Designing a minibinder against a PE domain-containing protein

The target is a PE domain-containing protein from Pseudonocardiaceae.

Target sequence: MSDEGFEIDLADAQKAADVALPNLANHLRGPVTVLFSHEGLHGPGGNMPAVDNVQSVYAHYTDALAERLRHGREVIDATARTLRDIVTVYRRADGQI

Starting binder: DKKKKLLKLIANDIEELQDVKDDFASDDDDEDAKKLKKALKENDFSEEDVKYIMSLAKKYMDYLKKIAKKDFSEVINYLKKIYKKFAKDDDD

In silico complex, binder last:
């Protein structure tokens, strides 16, 4: 392997950790905010009993979607940290401290 | 050893992201929507109210599928490229 190819790979990994992965995480913030700001089927001022019967099913649906997004954000953040750690290990091995 | 441990973490993260993407793109998300539609009908909501409430649920599902189709796929492919480059250098 050439040293030039390896240094390009480190720059790519750094860019993934600093730019690409944070951009994906930002794209997920909009849907999470909408899902968690939604008050479900009830509004202020009291509601019909029929709405109460379905509110938990509706809340489960929206909470399940929000949790999928939150988990995805957690995995993205973990991957970004892992890439940063790899770049640090390789730069230390090259003597860049 | 540290390098192999970190590469394994990236591979695990790729698999988890793929699972999240598959959950977003899956028609199995429609099962929760079917439960909601059934509950609305069982509680005597009108067809117009059922259509309105189901349109809200569809709005959120369509947004998730759009993210899964574009953004997750791009990141997963990018991570696979990075993983292959680091794994290649380790083998040499």
């Amino acid at each position: 392997m050439s040293d030039e190819g390896f240094e390009i790979d480190l720059a790519d990994a750094q860019k993934a950790a600093d730019v690409a992965l944070p951009n994906l995480a930002n794209h997920l913030r909009g849907p999470v905010t909408v899902l968690f700001s939604h008050e479900g089927l009830h509004g202020p001022g009291g509601n019909m009993p029929a709405v109460d019967n379905v509110q938990s099913v509706y809340a489960h649906y929206t909470d399940a979607l929000a949790e999928r997004l939150r988990h995805g954000r957690e995995v993205i953040d973990a991957t970004a940290r892992t890439l940063r750690d790899i770049v640090t290990v390789y730069r230390r091995a090259d003597g860049q401290i | 050893d540290k390098k192999k441990k970190l590469l394994k973490l990236i591979a695990n993260d790729i698999e988890e992201l793929q699972d999240v993407k598959d959950d977003f793109a899956s028609d199995d998300d429609d099962e929760d929507a079917k439960k909601l539609k059934k509950a609305l009908k069982e509680n005597d909501f009108s067809e117009e109210d059922v259509k309105y409430i189901m349109s809200l649920a569809k709005k959120y599902m369509d947004y998730l599928k759009k993210i899964a189709k574009k953004d997750f796929s791009e990141v997963i492919n990018y991570l696979k490229k990075i993983y292959k480059k680091f794994a290649k250098d380790d083998d040499d």

All structures here are computed, and each outcome comes from comparing predicted interfaces rather than from measurement.

Q: What does Leu56Ile do in the binder's third helix?

A: It is predicted to improve binding greatly, and the mutant becomes the reference, the best design so far. Leu56 only grazes target Tyr58, and isoleucine adds just a faint touch on target Gly40. That hardly explains the gain, though new first-helix contacts with target Thr79, Thr82 and Val89 suggest the binder settles differently.

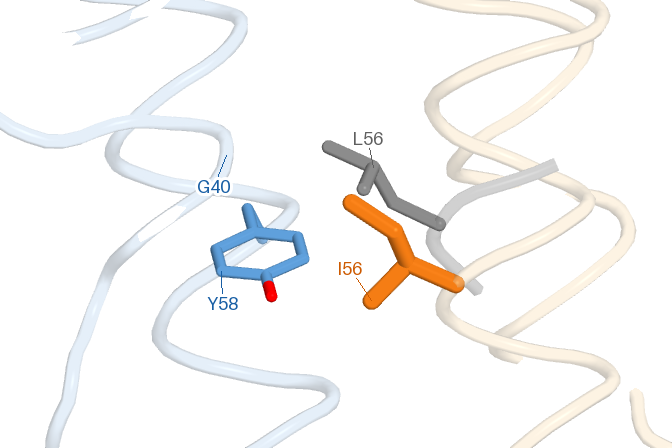
Leu56Ile near target Gly40 and Tyr58, with the old side chain gray, the new one orange and target residues blue. Here and below, any dashes link polar atoms that lie close in one sampled model; the discussion ignores those that don't recur across predictions.

Q: How do Leu17Met, Phe45Tyr, Phe72Leu and Tyr78Leu fare together?

A: They score about level with the reference, which stays. Tyr45, in a binder loop, adds hydrogen bonds to the backbone of target Pro49 and Val51, while Leu78 loses tyrosine's bond to the target Asp12 backbone. Met17 keeps its partners and Leu72 loosens, so gains and losses may cancel.

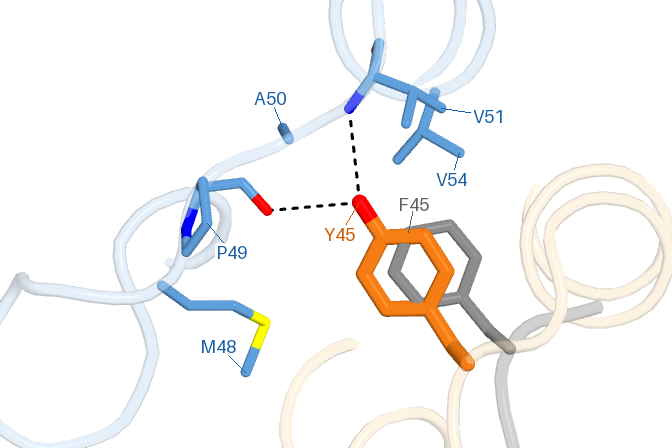
Phe45Tyr beside target Met48, Pro49, Val51 and Val54.

Q: What about Leu6Ser, Phe45Pro, Ile56Phe and Val75Ile?

A: Predicted binding is essentially unchanged, and none is kept. Ser6 and Pro45 give up much of their predecessors' packing. The larger Phe56 reaches target Val34, Leu35, His38, Tyr58 and Thr62, perhaps compensating.

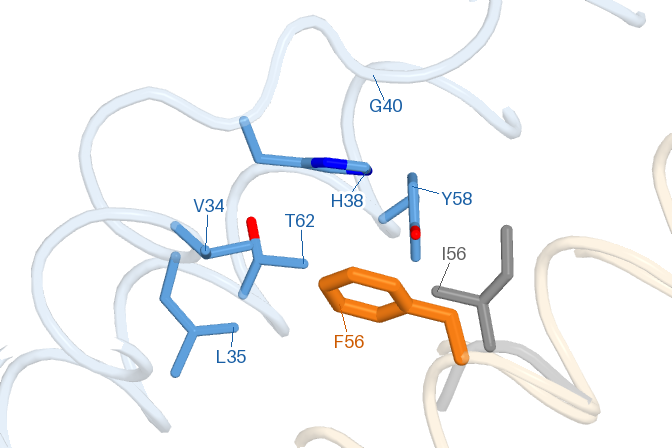
Ile56Phe among target Val34, Leu35, His38, Tyr58 and Thr62.

Q: What follows from Ile10Pro, Leu40Gln, Phe72Tyr and Phe86Leu?

A: The mutant scores far below the reference, and no reliable bound structure emerges. All four original residues pack against the target, Phe86 most broadly. Proline could disrupt the first helix and leucine could underfill the Phe86 site, but the effects cannot be separated.

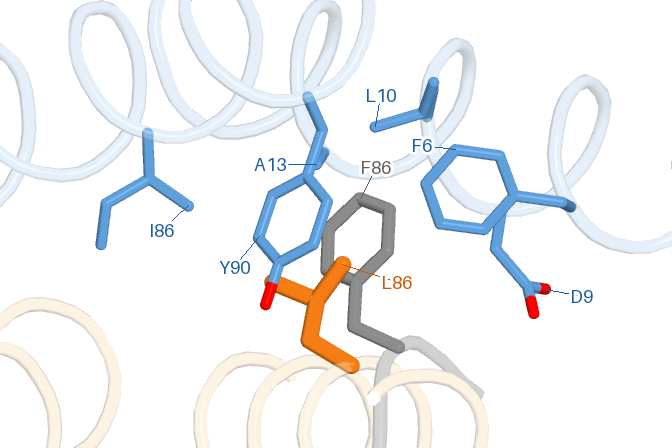
Phe86Leu with target Phe6, Leu10, Ala13, Ile86 and Tyr90.

Q: What happens with Leu79Tyr in the third helix?

A: The mutant is predicted to bind much more weakly. Tyrosine keeps leucine's contact with target Leu21 and adds packing on target Thr79 and Leu83, plus a backbone hydrogen bond. However, the first helix loses contacts with target Val75 and Ile76, suggesting that the bulky ring crowds the interface.

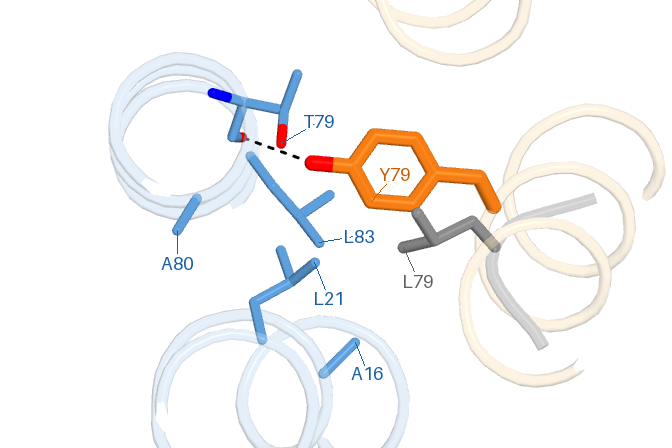
Leu79Tyr near target Leu21, Thr79 and Leu83.

Q: How does Glu16Val affect the design?

A: It is predicted to impair binding severely. Both side chains rest on target Val75 from the first helix, so the local contacts offer no explanation. Valine branches close to the backbone and is a poorer helix former, which may matter.

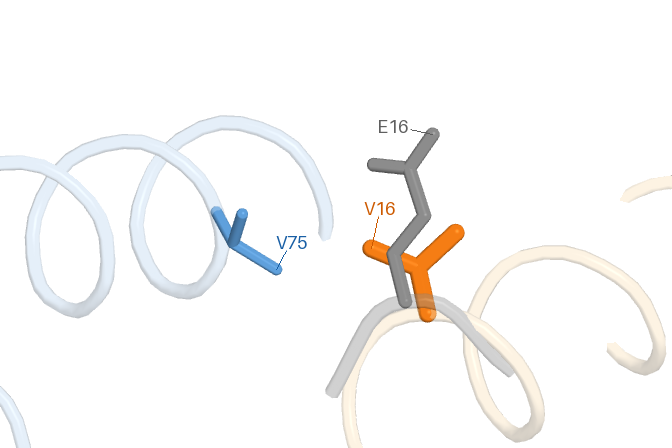
Glu16Val beside target Val75.

Q: What does Leu6Ile do near the binder's N-terminus?

A: It scores below the reference. Leucine spans target Asp85, Ile86 and Val89, whereas isoleucine reaches only Ile86, and binder Lys3 leaves target Tyr90. Lost packing is a plausible cause, although serine lost the same local contacts in an earlier combination where other substitutions may have masked the cost.

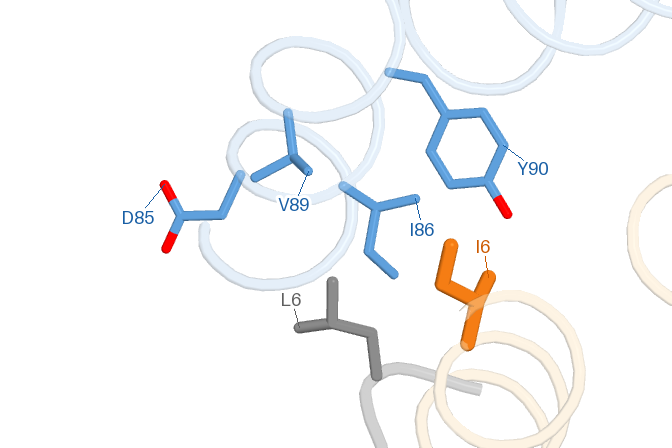
Leu6Ile facing target Asp85, Ile86, Val89 and Tyr90.

Q: What does Phe72Leu do alone?

A: Predicted binding barely moves, so the reference stands. This third-helix position trades packing on target Leu24 for target Ile76. Either hydrophobic side chain seems adequate here.

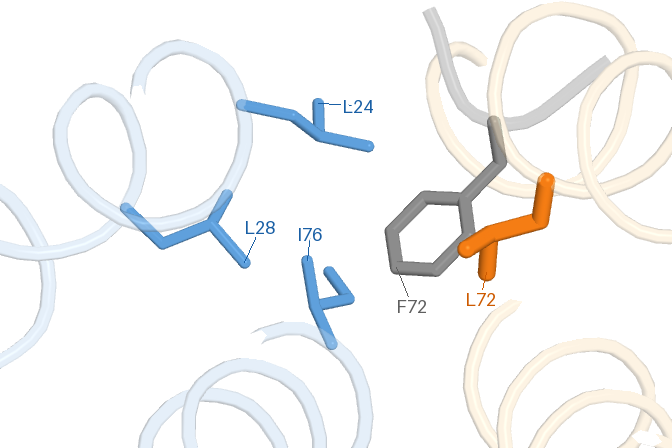
Phe72Leu with target Leu24, Leu28 and Ile76.

Q: How does Glu16Phe compare with the reference?

A: It scores about the same and is not kept. Phenylalanine lies on target Val75 just as glutamate does. The charge therefore seems dispensable, and valine's penalty more likely reflects its shape than its hydrophobicity.

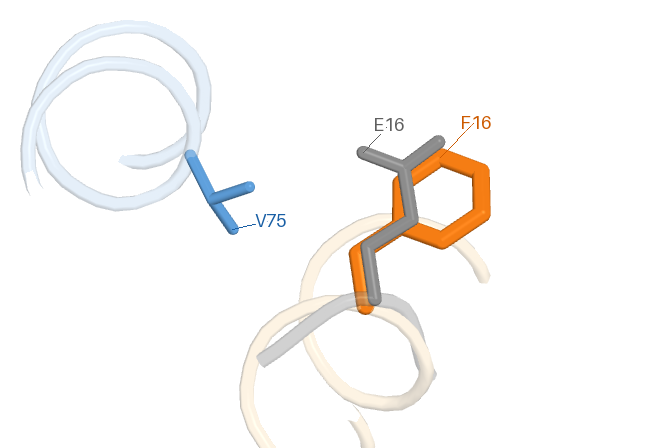
Glu16Phe beside target Val75.

Q: What is the effect of Ile10Leu in the first helix?

A: The mutant is predicted to bind more tightly and becomes the reference. Both isomers pack on target Leu83 and Ile86, so the partners alone do not explain it. Leucine may fit this hydrophobic patch better, and it generally favors helices more.

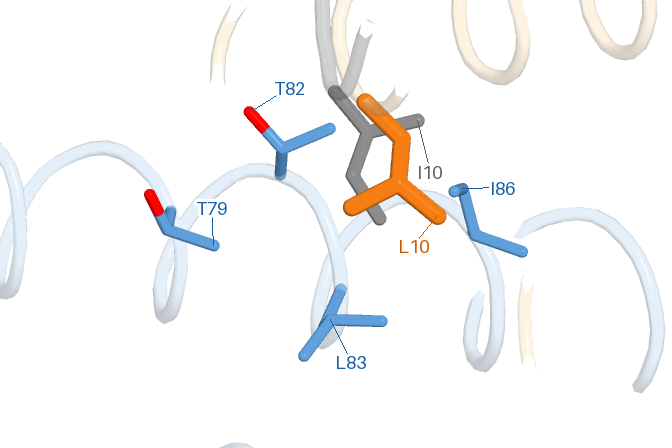
Ile10Leu near target Thr79, Thr82, Leu83 and Ile86.

Q: What does Val75Leu do in the third helix?

A: It is predicted to diminish binding. Leucine keeps valine's contacts with target Leu21 and Leu24, but nearby binder Ile67 and Tyr78 lose packing on target His27 and Ala20, respectively. The longer side chain may nudge the helix in this design.

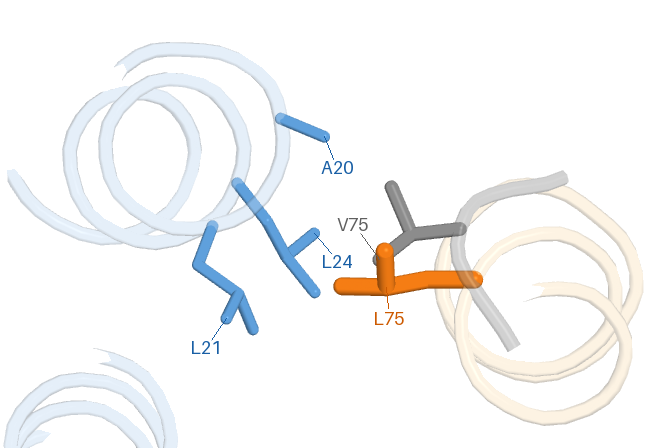
Val75Leu facing target Ala20, Leu21 and Leu24.

Q: How do Phe45Tyr, Ala57Pro, Met61Glu and Val75Leu fare together?

A: They score above the reference, and all four are carried forward. Tyr45 hydrogen-bonds to the target Val51 backbone, using a hydroxyl that phenylalanine lacks. Ala57 and Met61 only brushed target Tyr61, whereas Pro57 packs on target Tyr58 and Tyr61, and Glu61 hydrogen-bonds to Tyr61 while lying on target Leu65. No single substitution can be credited, and Leu75, unfavorable alone, may simply be tolerated here.

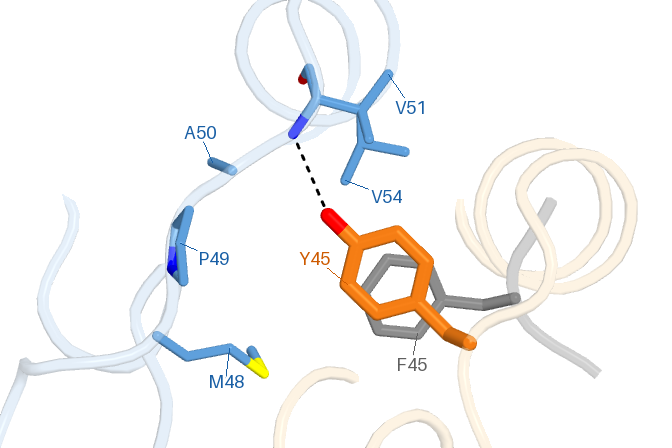
Phe45Tyr near target Met48, Val51 and Val54, with the old binder superimposed on the new pose.

Q: What comes of Ala33Arg, Tyr60Asp, Glu61Asp and Asp89Ser?

A: Together they are predicted to impair binding. Arg33 gains a hydrogen bond to target Tyr61, while Asp61 abandons that residue for a salt bridge with target Arg68. Asp60 loses tyrosine's packing on target Pro31, Val34 and Leu35, a likely cost on such a nonpolar surface. Position 89 stays peripheral.

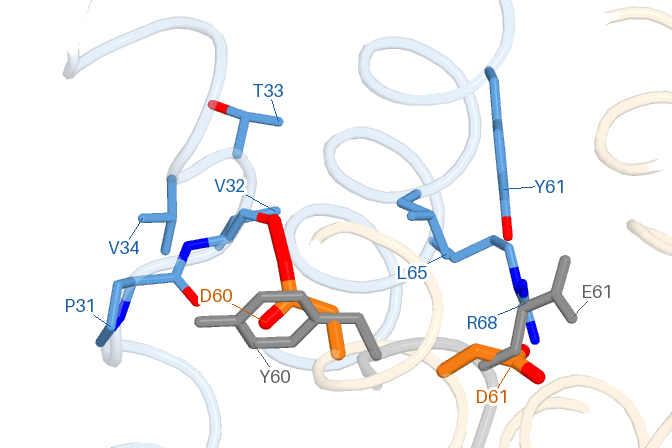
Tyr60Asp and Glu61Asp near target Pro31, Val34, Tyr61, Leu65 and Arg68.

Q: What does Leu17Met do by itself?

A: The mutant scores on a par with the reference, which stays. From the first helix, methionine still covers target Val75 and Ile76, though it lets go of target Thr79. A similarly sized hydrophobic side chain apparently serves.

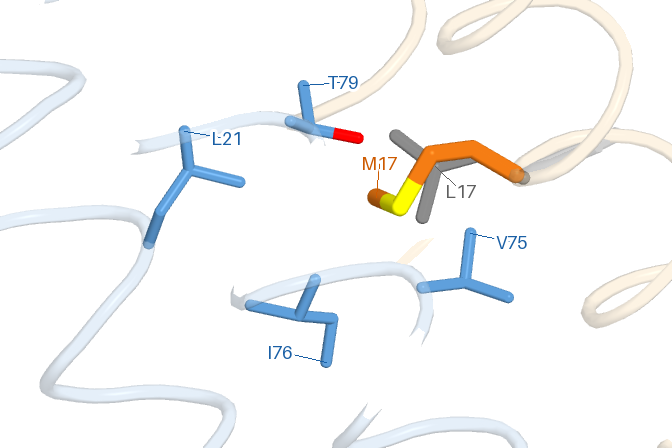
Leu17Met with target Val75, Ile76 and Thr79.

Q: How about Asp13Asn, one helical turn earlier?

A: It makes no appreciable difference to predicted binding and is set aside. Asparagine preserves both the packing on target Thr79 and the hydrogen bond to target Thr82, so the negative charge appears unnecessary.

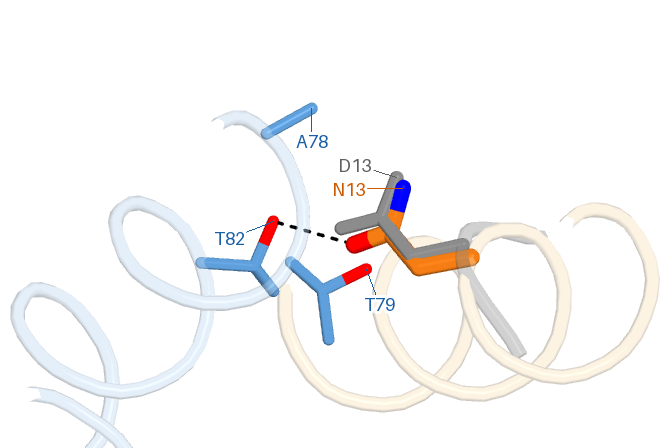
Asp13Asn beside target Ala78, Thr79 and Thr82.

Q: What results from Phe24Val, Ala39Gln, Tyr60Asp and Ile67Met?

A: The mutant is predicted to bind more weakly. Gln39 gains a hydrogen bond to target Asn53, and Met67 packs on target His27 and Leu28. But Val24 largely loses phenylalanine's hold on target Arg68 and Leu69, and Asp60 retains only target Pro31. Removing two aromatic rings probably outweighs the additions.

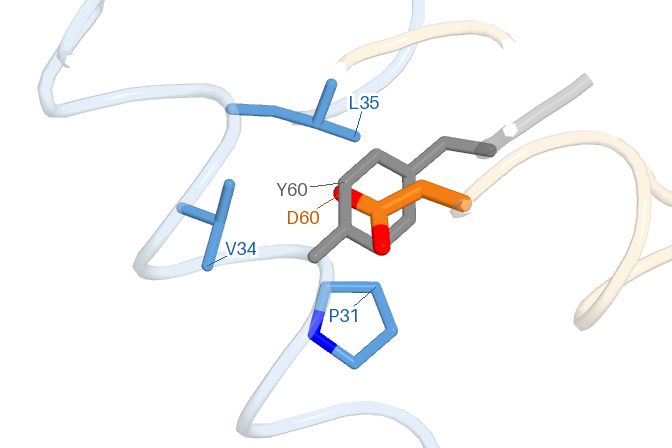
Tyr60Asp facing target Pro31, Val34 and Leu35.

Q: What does Phe72Leu do in the current reference?

A: It scores about even, and phenylalanine stays. The ring packs on target Leu24 and Ile76, whereas leucine merely skims Ile76. Binder Ile67 gains contact with target Leu28, possibly offsetting the loss.

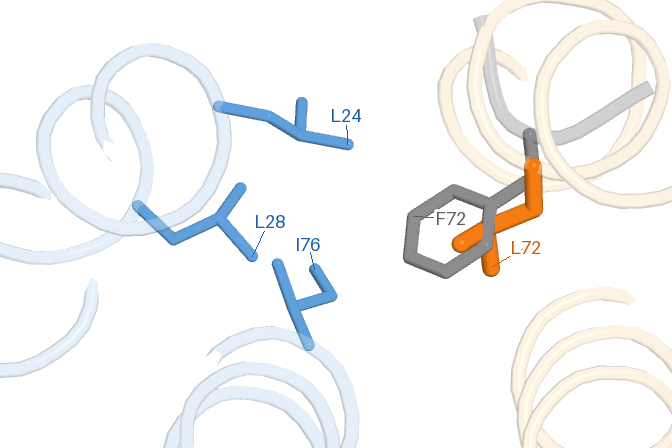
Phe72Leu near target Leu24, Leu28 and Ile76.

Q: How do Ser26Trp, Tyr63Leu, Leu64Asp and Leu75Ile fare?

A: They score far below the reference. Tyr63 hydrogen-bonds to the target His27 backbone and packs on target Leu28, Pro31 and Leu69, while leucine makes no lasting contact. Asp64 replaces a hydrophobic partner of target Leu69 with a charge. These losses plausibly dominate, even though Trp26 reaches target Leu65 and Ile75 keeps target Leu21.

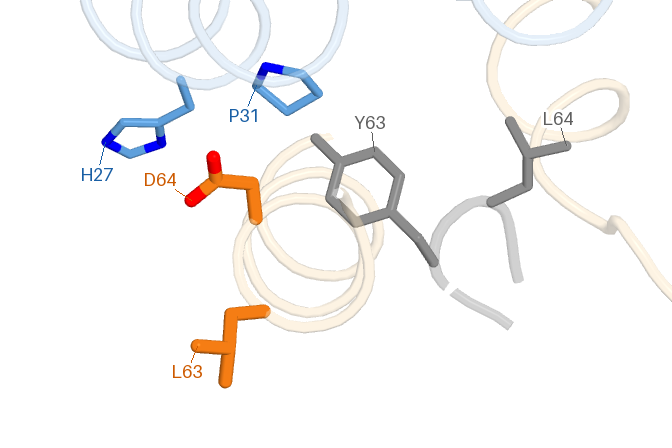
Tyr63Leu and Leu64Asp near target His27 and Pro31, with the old binder superimposed on the new pose.

The best design carries Ile10Leu, Phe45Tyr, Leu56Ile, Ala57Pro, Met61Glu and Val75Leu. It scores far above the start, with a confidently predicted interface.

Final binder: DKKKKLLKLLANDIEELQDVKDDFASDDDDEDAKKLKKALKENDYSEEDVKYIMSIPKKYEDYLKKIAKKDFSELINYLKKIYKKFAKDDDD

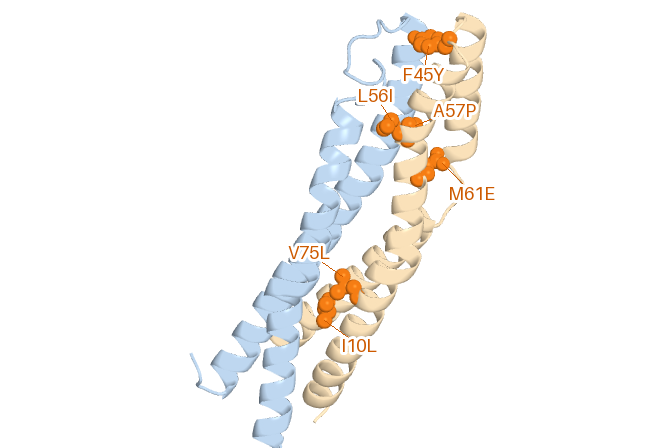
The final complex, with the target pale blue, the binder pale orange and the substituted side chains as orange spheres.

The predictions favor a broad, mostly hydrophobic interface in which side-chain shape matters. Single substitutions support isoleucine at binder position 56, leucine at 6 and 10 against the target patch around Ile86, and leucine at 79 against target Leu21. Combined substitutions suggest, less directly, keeping the aromatic binder residues Phe24, Tyr60, Tyr63 and Phe86 along with Leu64. They also support the grouping of Tyr45 at the target loop around Val51 with Pro57 and Glu61 at target Tyr61.

There is some freedom elsewhere in the binder: aspartate or asparagine at 13, glutamate or phenylalanine at 16, leucine or methionine at 17, and phenylalanine or leucine at 72. The predictions argue against valine at 16, isoleucine at 6, tyrosine at 79 and leucine at 75 without its accompanying substitutions. They also caution, though only through combinations, against proline at 10 and aspartate on the nonpolar surfaces facing positions 60 and 64.